Mutating a nanobody against a bacterial DUF86 domain-containing protein

The target is a bacterial DUF86 domain-containing protein, with this sequence: MNKNILLYLNDILESIALVEQYVSGVKEEDFSRDKEKQDSVIRRLMIIGEAATRVPKEIRALSPDTQWRAIIGFRNVVIHEYAGVSMGRVWEIVEQELPPLKSQLTTLLSAVSSMAEGKGKSASGT

The starting nanobody, numbered sequentially along its chain, is: QVQLQESGGGLVQAGGSLRLSCAASGSGSRPFAMGWYRQAPGKQREFVAISLNRGTLYAGSVKGRFTISRDNAKNTVYLQMNSLEPEDTAVYYCNVVVAAKSYWGQGTQVTVSA

A model of the two together, with the target as the first chain:
Amino acid sequence: MNKNILLYLNDILESIALVEQYVSGVKEEDFSRDKEKQDSVIRRLMIIGEAATRVPKEIRALSPDTQWRAIIGFRNVVIHEYAGVSMGRVWEIVEQELPPLKSQLTTLLSAVSSMAEGKGKSASGT
Amino acid sequence: QVQLQESGGGLVQAGGSLRLSCAASGSGSRPFAMGWYRQAPGKQREFVAISLNRGTLYAGSVKGRFTISRDNAKNTVYLQMNSLEPEDTAVYYCNVVVAAKSYWGQGTQVTVSA
Repeated sequence: MNKNILLYLNDILESIALVEQYVSGVKEEDFSRDKEKQDSVIRRLMIIGEAATRVPKEIRALSPDTQWRAIIGFRNVVIHEYAGVSMGRVWEIVEQELPPLKSQLTTLLSAVSSMAEGKGKSASGT
Repeated sequence: QVQLQESGGGLVQAGGSLRLSCAASGSGSRPFAMGWYRQAPGKQREFVAISLNRGTLYAGSVKGRFTISRDNAKNTVYLQMNSLEPEDTAVYYCNVVVAAKSYWGQGTQVTVSA
């Protein structure tokens, strides 16, 4: 098992947690007027999409309800829409798509961690 | 090409038990993972349990009540469901991962009456 997989999954989960922090107590209309929050959220969505590309297909298959193509597209769709971006679409991702992703990838991280721990346990304590 | 055959669902009173099974055929190789998901009406499908090549993982809501097990000779996964509660009512789906692809069963209804 490539130990970098855990880093990529953690990068996604950390980025989701940061987005949650950025928009805590924030309403969509306030978000639409706040360019610094918009830029910060967009940057985290791009990080999520890039990290998702680095998760191997075998590992993605362990989380079959995760919308992998859509999440990877956060990198591309957000970039393509940057010049004419709908902040409503960005808000929709934050409000509706990130919560199930967080839950699904928390479970996936636990599964991958379990496999890695079992492999290294008796030989080196790692 | 992978075919999944689920069985064991049905109607049971709260506190009762059921055992689900799911046999995989046509995989060509041993499945990497076999597990169970469920979907109650109007809700998103949720993870229940998974048997990996090493280890198992359970959703918090079923831990201690459900036990997943696997017969590698038959490529069959089982879910023993004990102390069933009405909240466990759902269509239960087998999910099998082989050759980097994920396959779903047709679903089997589990109904837990008060």

All structures and binding effects here are model predictions, and experiments might show something different.

Step 1 makes Leu52Phe + Ala100Asp in the starting nanobody, our initial reference. Leu52 in CDR2 rests against the target's Leu62, Ala111 and Met115, while Ala100 in CDR3 meets its Lys57 and Glu58. Predicted binding is greatly reduced, and the complex cannot be placed reliably. An aspartate beside the target's Glu58 could be repelled, but this step cannot separate the two mutations.

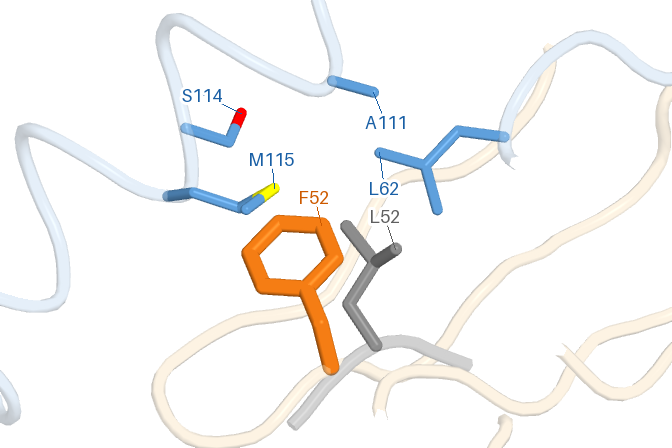
Leu52Phe is shown with target Leu62, Ala111, Ser114 and Met115; in close-ups the old side chain is gray, the new one orange and the target blue. These views use one predicted model apiece and draw its polar contacts as dashes; some don't hold up in repeat predictions, and the text doesn't count them.

Step 2 is Phe32Ile + Ala100Ser. The CDR1 ring of Phe32 lies on the target's Leu62 and Met115, and Ala100 sits by its Lys57 and Glu58. The predicted effect is strongly negative, with no dependable binding mode. Isoleucine may not cover the greasy surface that the ring does, though the more polar serine could also be responsible.

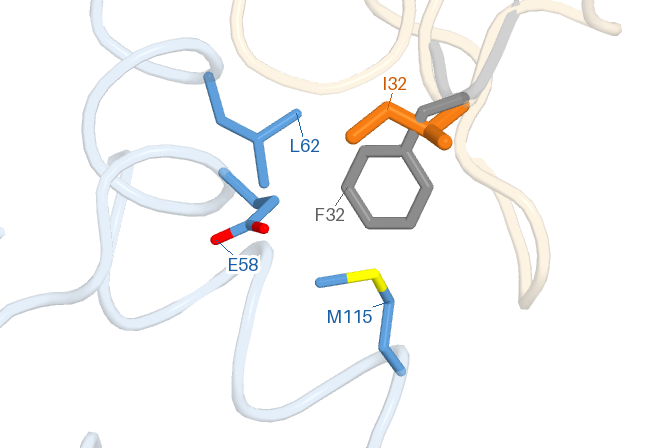
Phe32Ile is overlaid on the reference pose, near target Glu58, Leu62 and Met115.

Step 3 tries Val97Leu, at a CDR3 residue that nestles against the target's Ala61 and Leu62. The variant is predicted to bind far more weakly, and its placement is uncertain. Both side chains are hydrophobic, so shape is the likely issue: leucine is longer and branches farther from the backbone.

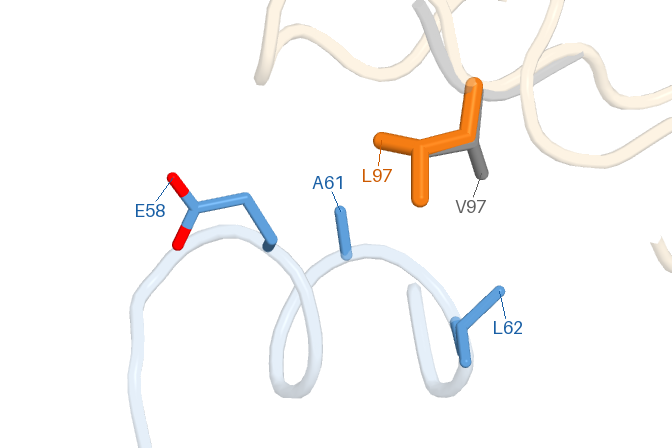
Val97Leu is overlaid on the reference pose, beside target Glu58, Ala61 and Leu62.

Step 4 combines Phe32Ile + Gly55Ala. Phe32 covers the target's Leu62 and Met115, and Gly55 in CDR2 just grazes its Ser114. The pair is predicted to be highly deleterious, leaving no trustworthy pose. Phe32Ile is shared with step 2, which casts suspicion on it, but alanine might also restrict a turn that needs glycine.

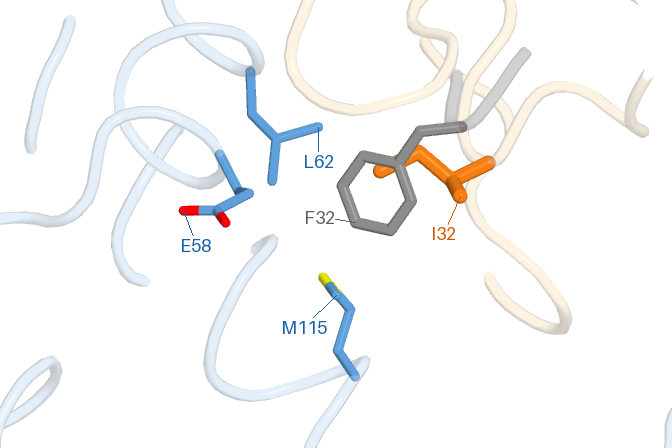
Phe32Ile appears with target Glu58, Leu62 and Met115.

Step 5 changes CDR2 with Ile50Val + Leu57Phe. Ile50 is in marginal contact with the target's Leu62, and Leu57 leans on its helical residues Thr107, Ser110 and Ala111. Predicted binding drops sharply, and no clear arrangement emerges. A ring may be too bulky against that helix, or valine too short to reach Leu62.

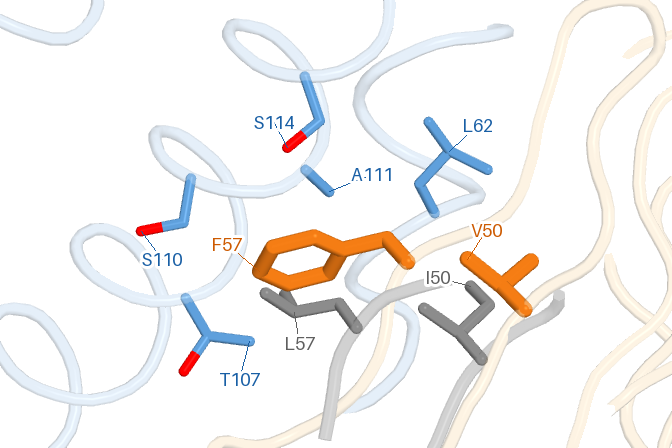
Leu57Phe and Ile50Val are drawn with target Leu62, Thr107, Ser110, Ala111 and Ser114.

Step 6 is Thr56Ile, at a CDR2 position with no consistent contact with the target. The mutation is predicted to be essentially neutral and is not kept. Isoleucine only brushes the target's Ser114, so it probably buries too little surface to matter.

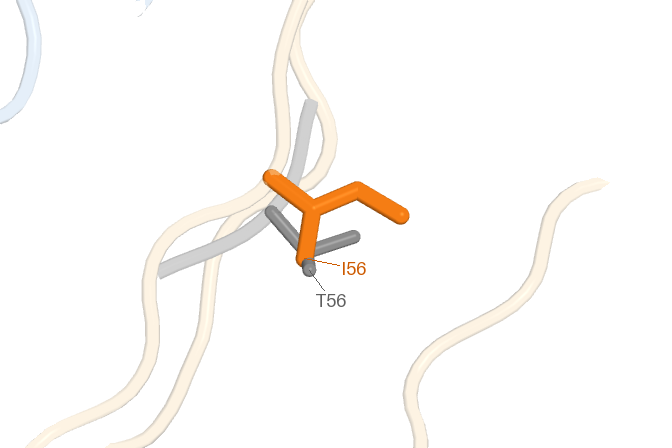
Thr56Ile is shown with no target residue near enough to draw.

Step 7 makes Ala100Val, where the alanine methyl meets the target's Lys57 and Glu58. The predicted effect is strongly negative, and the binding mode becomes uncertain. Valine adds bulk without charge, which suggests that there is little spare room here.

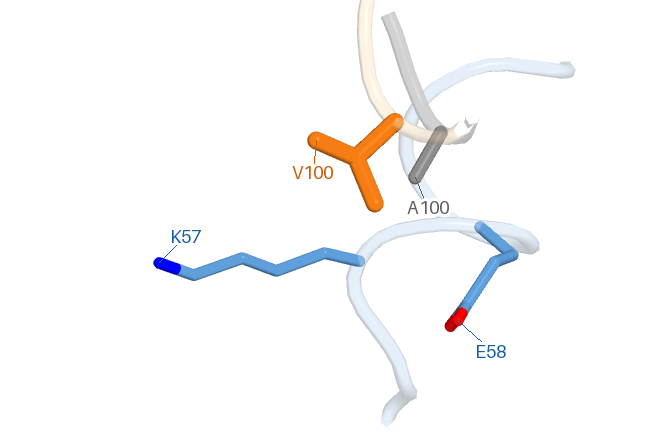
Ala100Val sits beside target Lys57 and Glu58.

Step 8 pairs Leu57Gly + Ser102Gly. Leu57 lies along the target's Thr107, Ser110 and Ala111, and Ser102 in CDR3 lightly touches its Ala61 and Pro64. This design is predicted to bind more tightly and becomes the reference. Gly57 now skims the target's Ser114, Gly102 keeps the same light contacts, and the nanobody shifts. Its framework Tyr37 moves from the target's Pro64 to Thr107, its Gln44 presses against and hydrogen-bonds to the target's Ser103, and its Phe32 leaves Leu62 and Met115. Removing side chains plausibly lets the framework settle against the helix, although neither glycine can be credited alone.

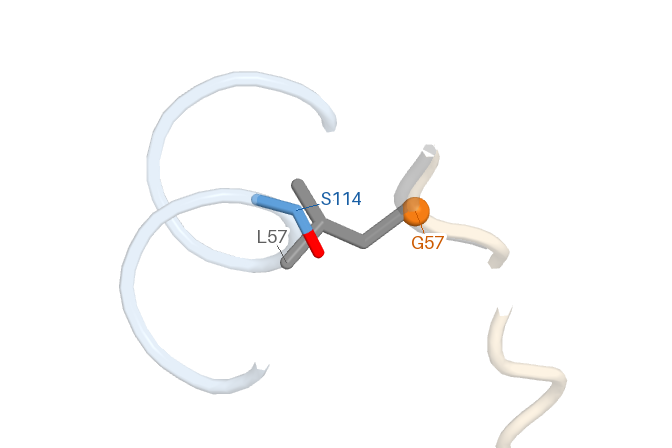
Leu57Gly is shown near target Ser114, with the old binder laid onto the new pose.

Step 9 reverses a CDR3 charge with Lys101Glu, where the lysine makes only glancing contact with the target's Ala61. Predicted binding is much reduced. Glutamate keeps that same faint contact, so the contacts do not explain the loss. Longer-range repulsion from acidic target residues such as Glu58 is one possibility.

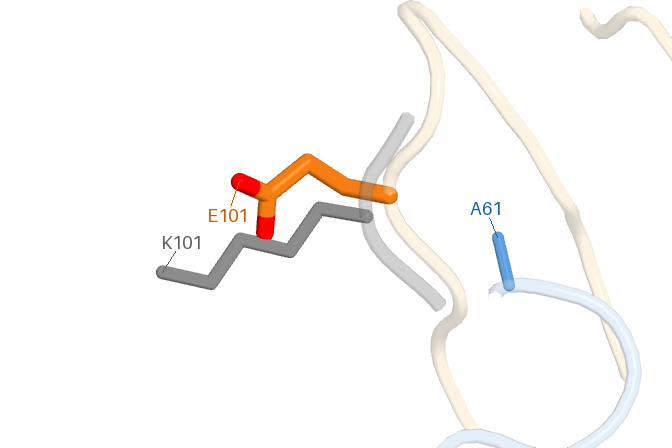
Lys101Glu is drawn next to target Ala61.

Step 10 is Ala33Tyr + Asn95Val. Ala33 in CDR1 and Asn95 in CDR3 both graze the target's Leu62, and Asn95 also reaches its Pro64. The combination is predicted to be strongly deleterious, with no reliable pose. Tyrosine could crowd a space that suits a methyl group, while valine gives up a polar group that may support the loop.

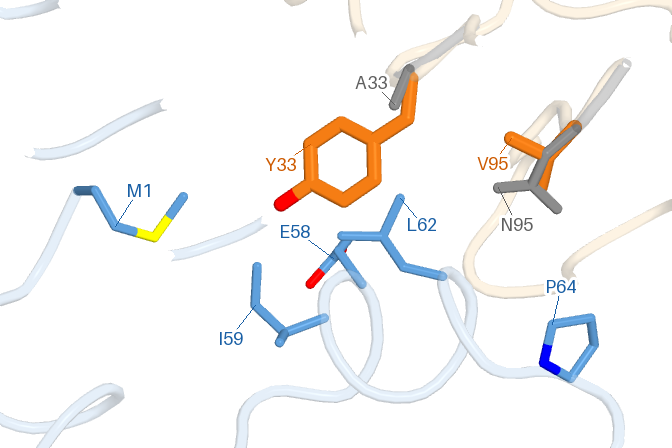
Ala33Tyr and Asn95Val are overlaid on the reference pose, among target Met1, Glu58, Ile59, Leu62 and Pro64.

Step 11 tests Ala100Asp alone. In the current reference, the alanine is in light contact with the target's Lys57, Glu58 and Ala61. The variant is predicted to bind much more weakly and cannot be positioned with confidence. The nearby lysine seems not to compensate for a carboxylate close to Glu58. Taken with the valine result, though, size alone could be the problem.

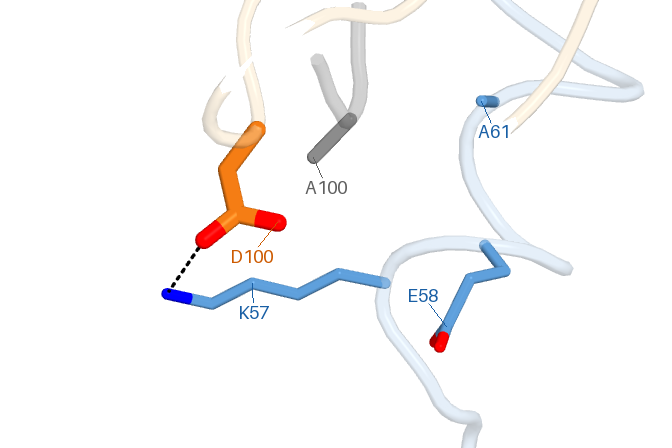
Ala100Asp appears with target Lys57, Glu58 and Ala61.

Step 12 brings together Phe32Ile + Tyr103Phe. Phe32 now rests on the target's Glu58, and Tyr103 in CDR3 brushes its Pro64. Predicted binding falls steeply, and the pose is poorly defined. Every variant carrying Ile32 has fared this way, consistent with a need for the ring, but each has a second mutation, here the loss of a hydroxyl.

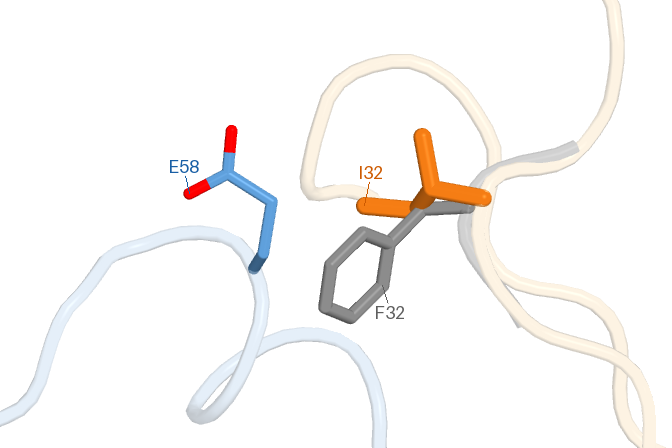
Phe32Ile is overlaid on the reference pose, beside target Glu58.

Step 13 is Gly57Pro + Gly102Asn, replacing the glycines that skim the target's Ser114 and its Ala61 and Pro64, respectively. The predicted effect is negative. Pro57 meets the target's Ala111, while Asn102 hydrogen-bonds to the backbone of Ala61 and lies against Pro64. The nanobody shifts and regains some starting contacts: its Phe32 with the target's Leu62, Tyr37 with Pro64, and a salt bridge from Arg45 to Asp65. However, its Tyr37 loses Thr107 and its Gln44 loses Ser103. The gains apparently do not make up for losing that framework seating.

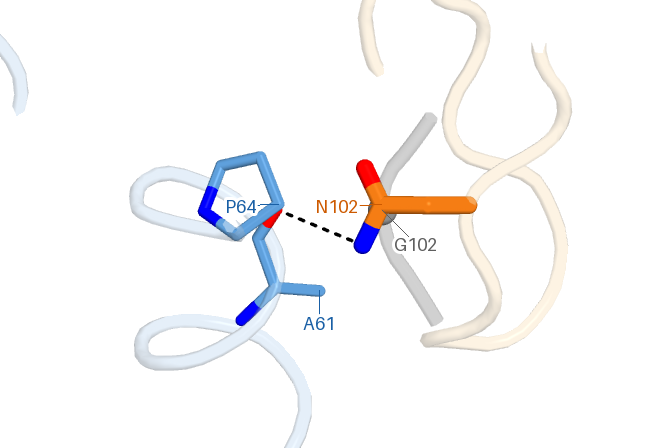
Gly102Asn is shown with target Ala61 and Pro64.

Step 14 makes Ala33Pro, where the alanine just reaches the target's Leu62. It is predicted to be very deleterious, and no convincing complex results. Proline removes a backbone hydrogen-bond donor and may distort the strand next to Phe32. Like tyrosine, it may also simply take up too much room.

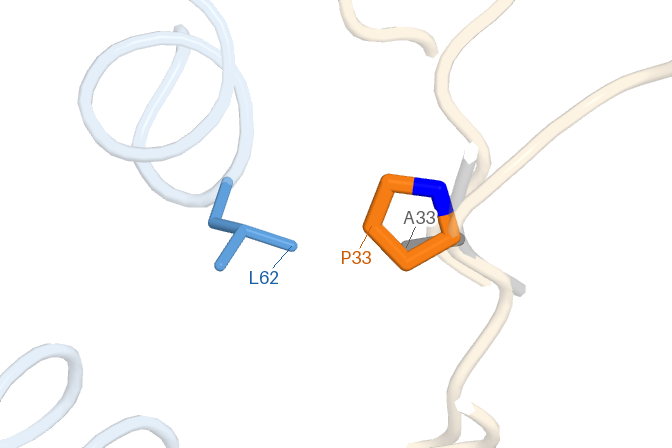
Ala33Pro is overlaid on the reference pose, near target Leu62.

Step 15 tries Gly57Thr, at the glycine that passes close to the target's Ser114. Predicted binding is greatly reduced, with the placement left in doubt. This single mutation shows that the glycine matters in the present reference. Leucine fitted in the starting pose, but the shifted one probably leaves little space for a side chain.

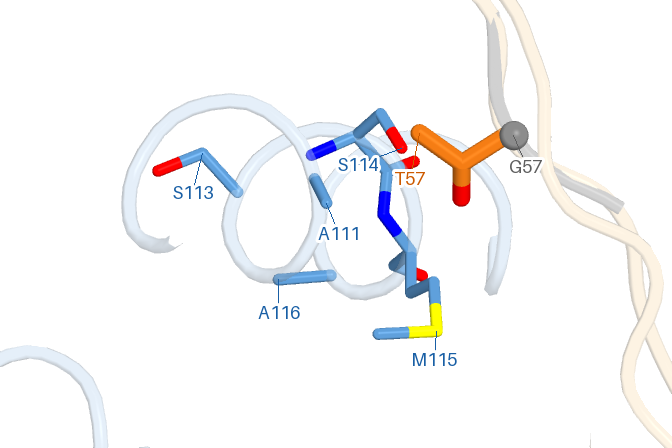
Gly57Thr is overlaid on the reference pose, alongside target Ala111, Ser113, Ser114, Met115 and Ala116.

Step 16 changes CDR3 with Asn95Leu + Gly102Met. Both original residues lightly touch the target's Pro64, with Asn95 also near its Leu62 and Gly102 near its Ala61. The variant is predicted to bind far more weakly and has no well-defined pose. These hydrophobic replacements may crowd the end of that target helix, though either could be the cause.

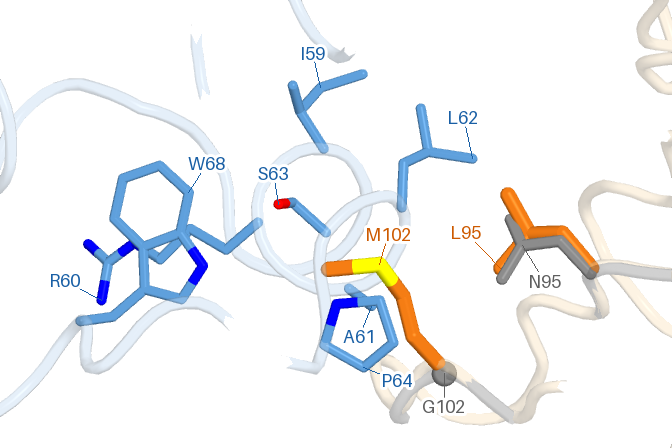
Gly102Met and Asn95Leu are overlaid on the reference pose, by target residues including Ala61, Leu62, Ser63 and Pro64.

Step 17 is Leu52Trp, at a CDR2 leucine that now rests on the target's Met115. Predicted binding is improved, and this design becomes the reference. Trp52 keeps Met115 and also reaches the target's Met1, while the nanobody's Phe32 regains Met115. The broad indole likely suits these flexible, sulfur-containing side chains. Phenylalanine here was tried only in the starting design and alongside Ala100Asp, so step 1 says little against an aromatic residue.

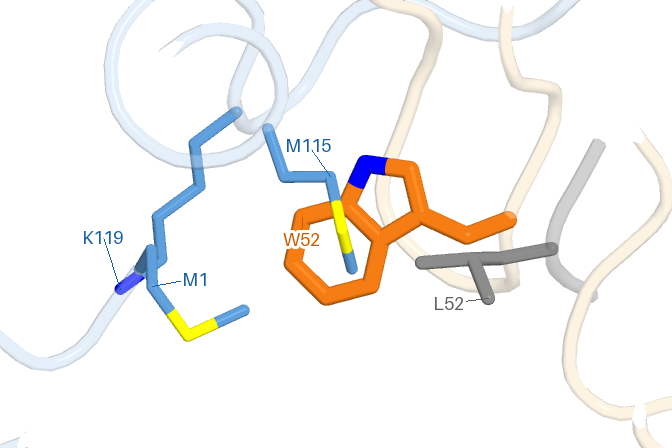
Leu52Trp is drawn with target Met1, Met115 and Lys119.

Step 18 makes Lys101Glu in this new reference, where the lysine still grazes the target's Ala61. The predicted effect is strongly negative. The pose shifts, and Glu101 makes only slight contact with the target's Lys121. The same result in two backgrounds suggests that the charge matters, although direct contacts do not show why.

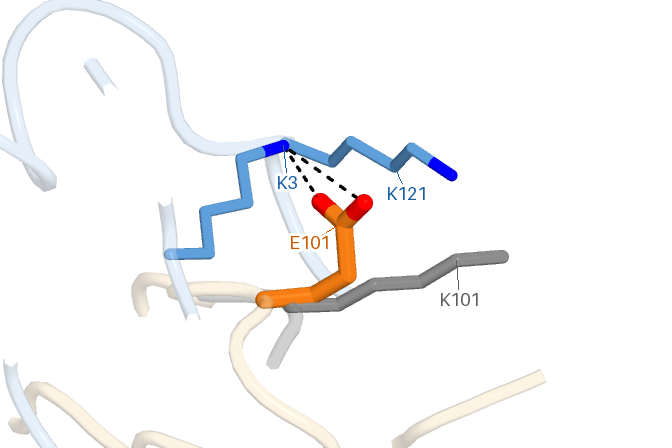
Lys101Glu is shown near target Lys3 and Lys121, with the old binder laid onto the new pose.

The best design comes from step 17 and carries Leu52Trp + Leu57Gly + Ser102Gly. It is predicted to bind far more tightly than the start, with a confidently modelled interface. Its sequence is: QVQLQESGGGLVQAGGSLRLSCAASGSGSRPFAMGWYRQAPGKQREFVAISWNRGTGYAGSVKGRFTISRDNAKNTVYLQMNSLEPEDTAVYYCNVVVAAKGYWGQGTQVTVSA

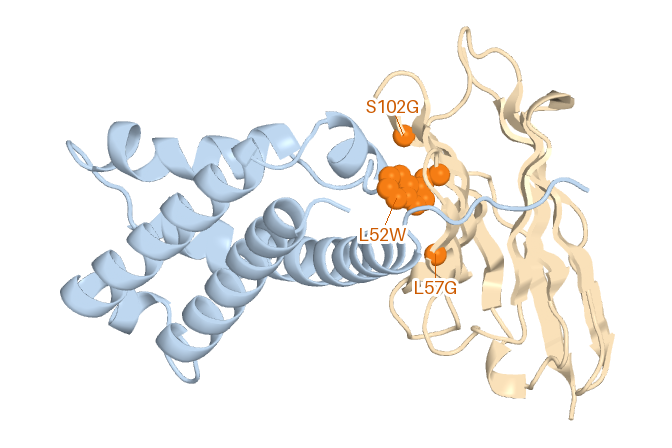
The final complex has the target in pale blue, the nanobody in pale orange and the side chains that differ from the start as orange spheres.

For this target, the predictions favor a hydrophobic center with closely fitted side chains. The nanobody's Trp52 covers the target's Met1 and Met115, Phe32 meets Glu58 and Met115, Ile50 meets Leu62 and Met115, and Val97 fits against Ala61 and Leu62. Position 52 benefits from a large aromatic residue, 97 prefers valine to leucine, and 32 probably needs its ring.

The framework carries much of the rest, using aromatic and hydrogen-bonding residues that were never varied. Its Tyr37 and Phe47 lie along the target helix from Thr107 to Ser114, and Gln44 and the Arg45 backbone hydrogen-bond to the target's Ser103 and Thr107. Its Trp104 engages the target's Pro64 and Asp65, and its Lys63 forms a salt bridge with Glu117. Nanobody residues 54 to 56 add backbone hydrogen bonds to the target's Gly120 and Lys121, although Arg54 sits close to the like charge of the target's Lys119.

Elsewhere in the nanobody, the predictions favor small residues: glycine at 57, alanine at 33 and 100, and, less certainly, glycine at 102. They argue against added bulk at those sites, proline at 33 and acidic residues at 100 or 101, and tentatively against hydrophobic replacements for Asn95.